Mutating a nanobody against a Sel1 repeat family protein

The target is a Sel1 repeat family protein from an Oceanospirillaceae bacterium.

Target sequence: MHSLHPWQSQVLLSYSLEDEVDMSQSGGHEFKLACQYEYQQSYLRAQFWYQTSARKGHHQGQNNLAVIYALGRVEQASPVDALNWLLKSAEQGDPLAKRNLTCLRIDSQTLSNQRFVI

Starting nanobody, numbered sequentially: EVQLQASGGGFVQPGGSLRLSCAASGSTLSSSAIGWFRQAPGKEREFVSAIINIGVEISYYADSVKGRFTISRDNSKNTVYLQMNSLRAEDTATYYCAPLSDFLSGNRYVYWGQGTQVTVSS

All structures and binding effects here are model predictions, and experiments might show something different.

What does A33L do in the binder's CDR1? It is predicted to destabilize the complex. Leucine touches target Leu87 just as alanine did, but the binder shifts and its framework Glu44 loses a salt bridge to target Arg115. The extra bulk probably fits poorly, and the starting design remains the current lead.

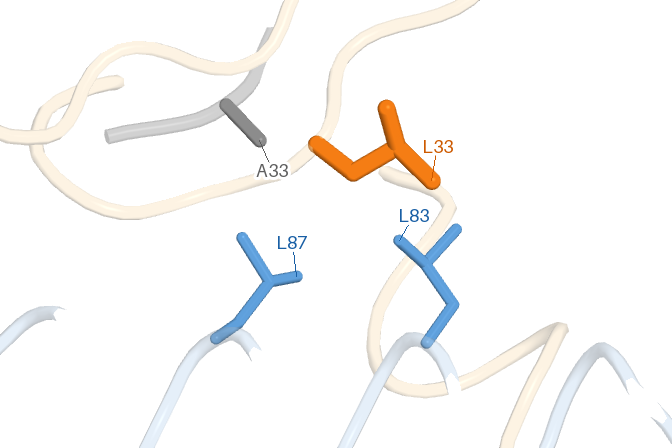
A33L beside target Leu83 and Leu87, with the old side chain gray, the new one orange and target residues blue. Here and below, any dashes link polar atoms that lie close in one sampled model; a bond that most other predictions lack is treated as absent in the text.

How does Y109I in CDR3 fare? This mutation is also predicted to destabilize the complex and is dropped. Neither side chain steadily contacts the target, yet the Glu44 salt bridge disappears and binder Phe103 leaves target Gln114. Any effect seems indirect, perhaps through loop shape.

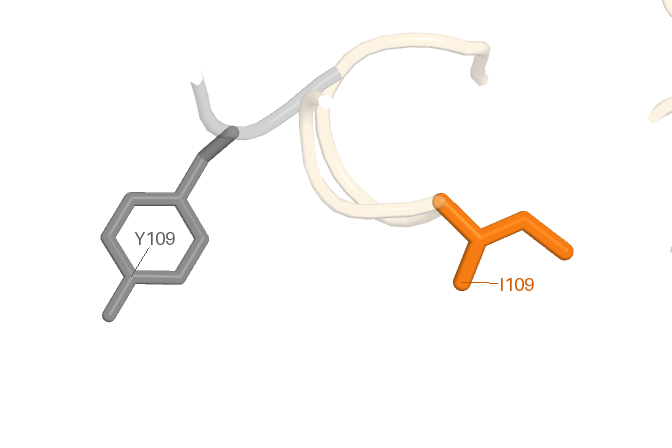
Y109I with the old binder overlaid on the new pose, and no target residue close enough to draw.

What follows from L104I in CDR3? Predicted stability stays about the same, and leucine is kept. Leucine lies against target Val80, Leu83 and Asn84, whereas isoleucine retains only Asn84. The binder shifts, and new hydrophobic contacts elsewhere may offset the losses.

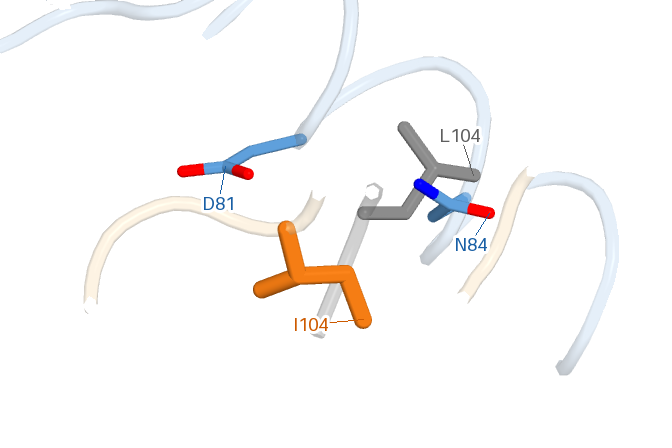
L104I near target Asp81 and Asn84, with the old binder overlaid on the new pose.

What does G55D bring to CDR2? It is predicted to stabilize the complex, and this design becomes the current lead. Glycine had no steady contact, while aspartate forms a salt bridge with target Lys98. Pairing opposite charges on this helix is the likely benefit.

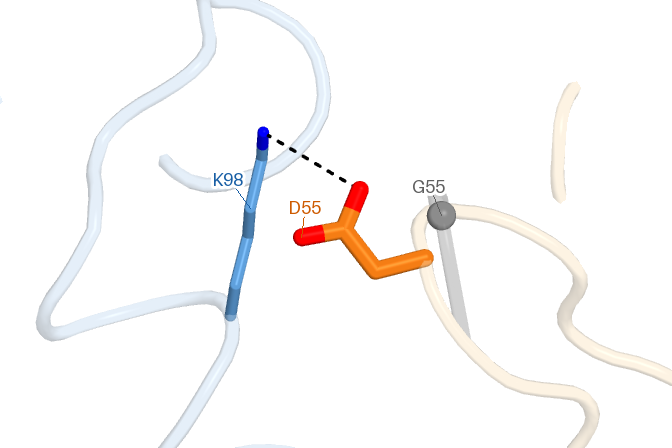
G55D beside target Lys98.

How does S32F+L100Y, in CDR1 and CDR3, compare? The pair is predicted to destabilize the complex severely and is discarded. Binder Ser32 had hydrogen-bonded to target Glu91, and binder Leu100 had grazed target Leu83 and Leu87. The mutant cannot be placed reliably, so its contacts offer no explanation.

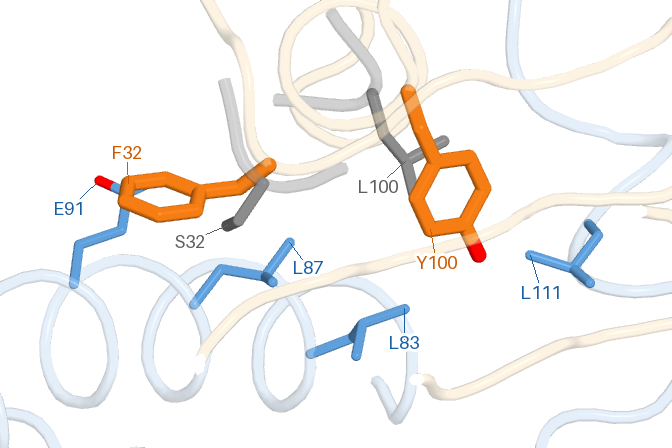
S32F+L100Y with target Leu83, Leu87, Glu91 and Leu111.

What happens with L100M+S101R in CDR3? The predicted effect is to destabilize the complex, so neither is kept. Methionine only brushes target Leu83, while arginine trades serine's faint contact with target Asn84 for a salt bridge to Glu91. However, the binder moves and loses backbone hydrogen bonds to target Gln114 and Val117, which may cost more than the bridge earns.

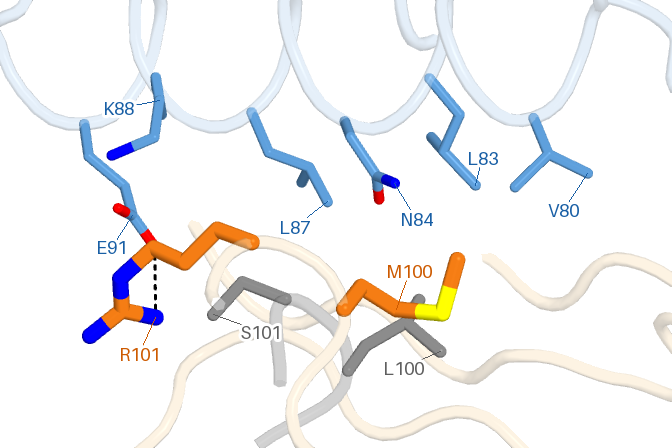
L100M+S101R with target Val80, Leu83, Asn84, Leu87, Lys88 and Glu91.

What comes of I54V+F103Y, in CDR2 and CDR3? Together they are predicted to stabilize the complex, and both enter the current lead. Binder position 54 moves from target Ala90 and Lys98 to Leu101. Phenylalanine had only rested against target Gln114, whereas tyrosine also hydrogen-bonds to the backbone of Leu111, Ser112 and Gln114. Its hydroxyl plausibly suits this exposed backbone, though the round cannot divide the credit.

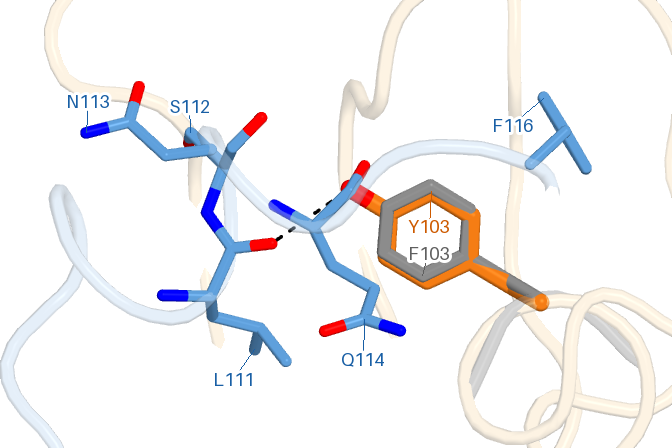
F103Y with target Leu111, Ser112, Asn113, Gln114 and Phe116.

What does S31N+N53S do across CDR1 and CDR2? Predicted stability is essentially unchanged, and the pair is set aside. Binder Ser31 hydrogen-bonded to target Glu91, but asparagine merely skims that area, and neighboring Ser32 loses its bonds to Glu91 too. Position 53 has no steady contact either way. A regained hydrogen bond from binder Tyr61 to target Ser108 may compensate.

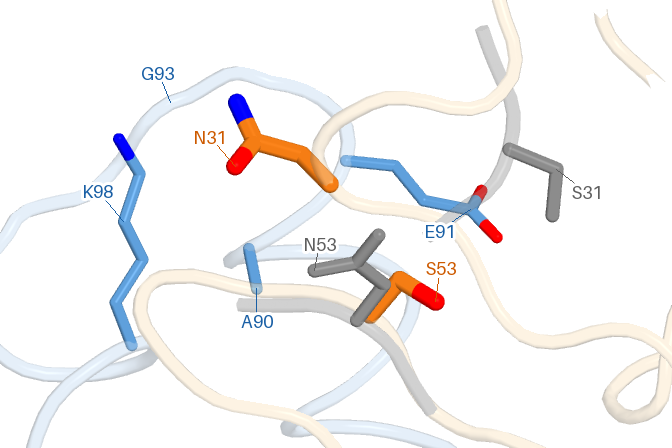
S31N+N53S with target Ala90, Glu91, Gly93 and Lys98, and the old binder overlaid on the new pose.

How does V54T play out in CDR2? The swap is predicted to destabilize the complex, so valine stays. Threonine has a similar shape and still touches target Leu101, but its hydroxyl is probably a poorer partner for that nonpolar side chain. Hydrogen bonds to target Glu91, Ser108 and Gln114 are also lost elsewhere.

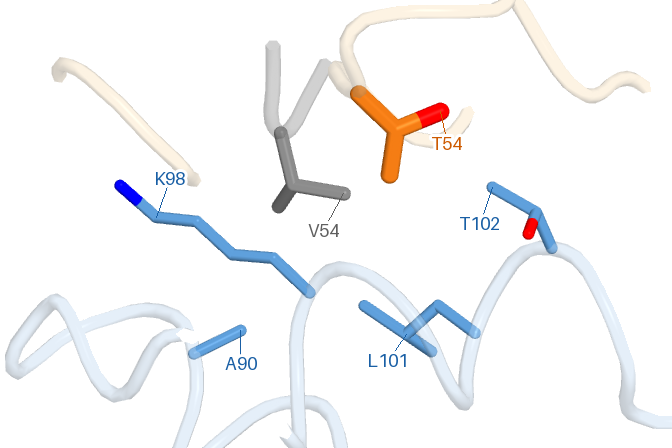
V54T with target Ala90, Lys98, Leu101 and Thr102.

What about V56I in the same loop? It leaves predicted stability much as it was and is not adopted. Isoleucine settles against target Thr102, which valine only grazed, but the fuller contact apparently adds little.

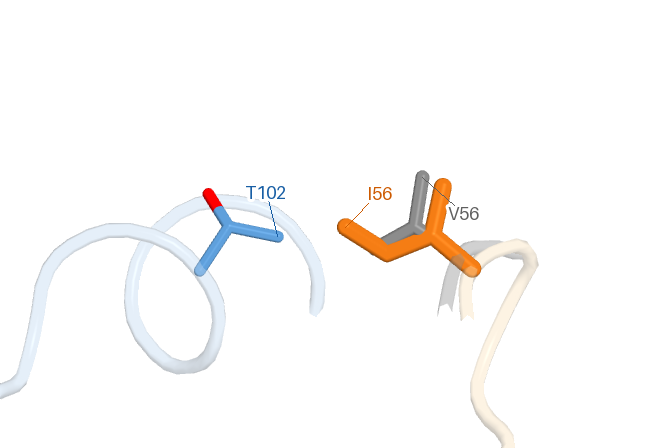
V56I beside target Thr102.

What results from S31N+S32Y in CDR1? This combination is predicted to stabilize the complex and becomes the current lead. Both serines had hydrogen-bonded to target Glu91. Now binder Asn31 bonds to that residue's backbone and to target Lys98, while binder Tyr32 lies against Glu91. Since S31N brought no gain alongside N53S, the tyrosine may help position the asparagine, although S32Y is never tried alone.

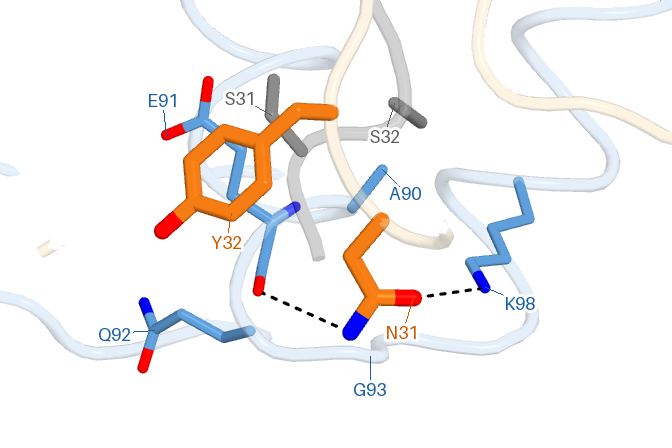
S31N+S32Y with target Ala90, Glu91, Gln92, Gly93 and Lys98, and the old binder overlaid on the new pose.

How does A33V+S101N, in CDR1 and CDR3, turn out? It is predicted to destabilize the complex greatly and is rejected. In the current lead, binder Ala33 just reaches target Leu87, while binder Ser101 sits against Leu87 and hydrogen-bonds to Glu91. The mutant has no dependable modelled position. Crowding near Leu87 is possible, but neither mutation can be singled out.

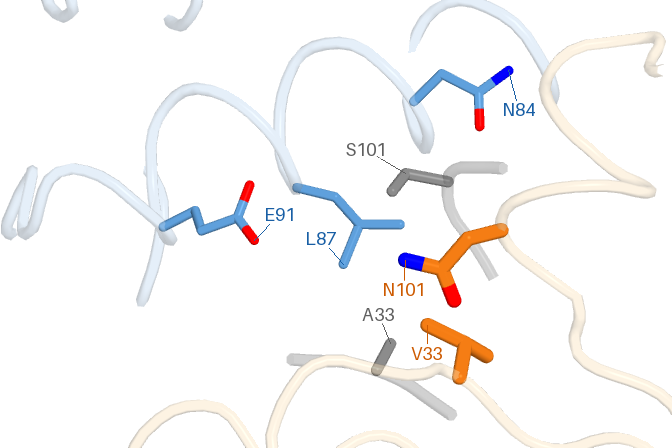
A33V+S101N with target Asn84, Leu87 and Glu91.

What does S30F+Y103K do in CDR1 and CDR3? The pair is predicted to destabilize the complex sharply, and the current lead stands. Binder position 30 scarcely meets target Lys98 before or after. Lysine at 103 leans on target Phe116 and gives up tyrosine's hydrogen bonds to the Leu111 and Gln114 backbone. That loss is the likelier cause, though it is not isolated.

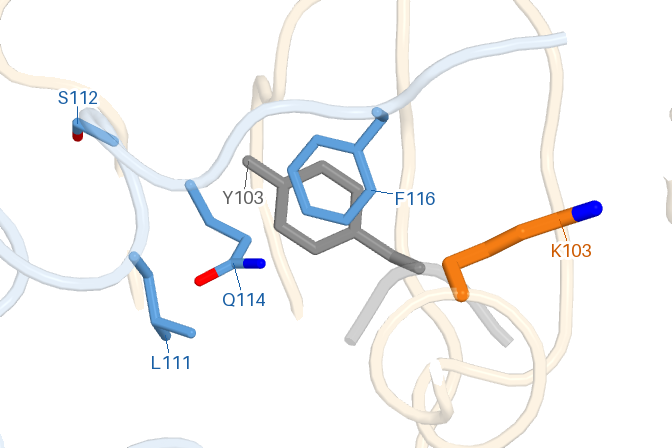
Y103K with target Leu111, Ser112, Gln114 and Phe116.

How does Y103W fare in CDR3? Tryptophan is predicted to destabilize the complex, so tyrosine is retained. The larger ring spreads across target Gln114, Arg115 and Phe116 and keeps the backbone hydrogen bond to Leu111, but loses the one to Gln114. Well-placed polar bonding seems to matter more here than added surface.

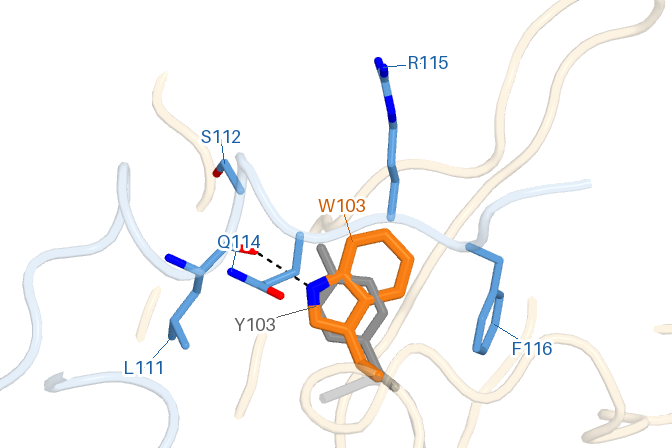
Y103W with target Leu111, Ser112, Gln114, Arg115 and Phe116.

What follows from I58Y+N107L, in CDR2 and CDR3? These mutations are predicted to destabilize the complex and are dropped. Tyrosine lies against target Arg105 instead of isoleucine's partner Thr102, and binder Val56 loses Thr102 as well. Position 107 merely exchanges a faint contact with target Val117 for one with Phe116. Uncovering Thr102 may account for the result.

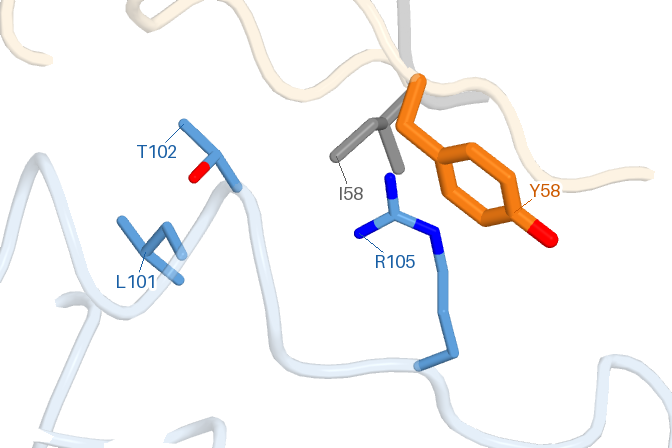
I58Y with target Leu101, Thr102 and Arg105.

What happens with I58H+S105K in those same loops? A large destabilization of the complex is predicted, and neither is carried forward. Histidine abandons target Thr102 and only brushes Leu104. Binder Ser105 had hydrogen-bonded to target Asn84 and Lys88, whereas lysine puts a positive charge beside Lys88. Repulsion and lost packing could both contribute, and binder Asn31 also loses its bond to target Lys98.

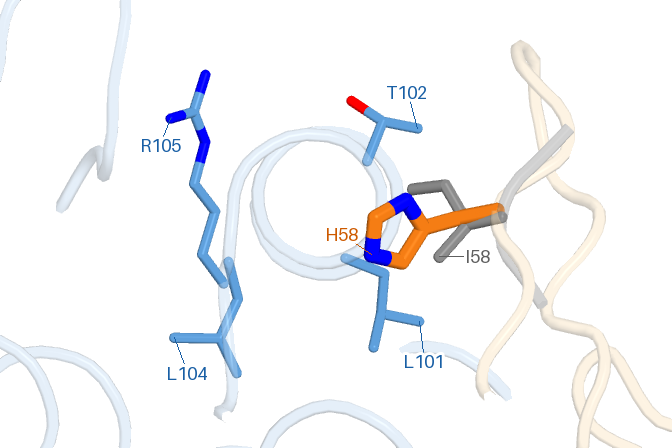
I58H with target Leu101, Thr102, Leu104 and Arg105.

What does Y32H do in CDR1? Histidine is predicted to destabilize the complex, so tyrosine stays. Both rings rest against target Glu91, and the contacts do not explain the difference.

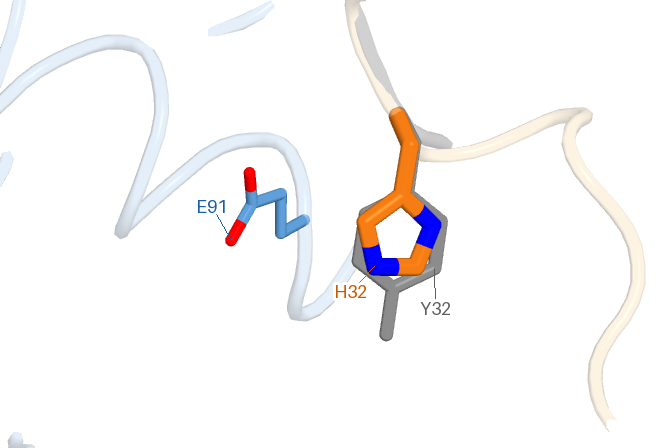
Y32H beside target Glu91.

The best design overall carries S31N+S32Y+I54V+G55D+F103Y. It is predicted to form a far more stable complex than the starting nanobody, with a confidently modelled interface.

Final sequence: EVQLQASGGGFVQPGGSLRLSCAASGSTLSNYAIGWFRQAPGKEREFVSAIINVDVEISYYADSVKGRFTISRDNSKNTVYLQMNSLRAEDTATYYCAPLSDYLSGNRYVYWGQGTQVTVSS

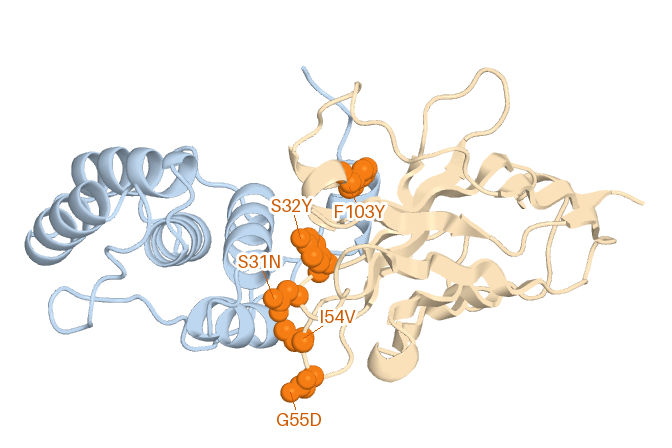
The final complex, with the target pale blue, the binder pale orange and side chains that differ from the start as orange spheres.

The predictions favor a binder that combines compact hydrophobic packing with well-placed hydrogen bonds. Around target Glu91 and Lys98, they favor Asn31 paired with Tyr32. Aspartate at binder position 55 also helps, although its salt bridge to Lys98 is not a steady contact in the final model. Target Leu101 and Thr102 suit the aliphatic side chains at binder positions 52, 54, 56 and 58.

Along the target helix from Leu83 to Glu91, binder Leu100 and Leu104 supply packing, while the small Ser101 and Ser105 supply hydrogen bonds. Tyrosine is the preferred residue at binder position 103, where it bonds to the backbone of target Leu111 and Gln114, and framework Phe47 and Tyr60 also cover Leu111.

The predictions argue against leucine at binder position 33, histidine at 32, threonine at 54, tryptophan at 103 and isoleucine at 109. Less certainly, because these changes came in pairs, they discourage rings at 58, lysine at 103, larger residues at 100 and 101, and a positive charge facing target Lys88.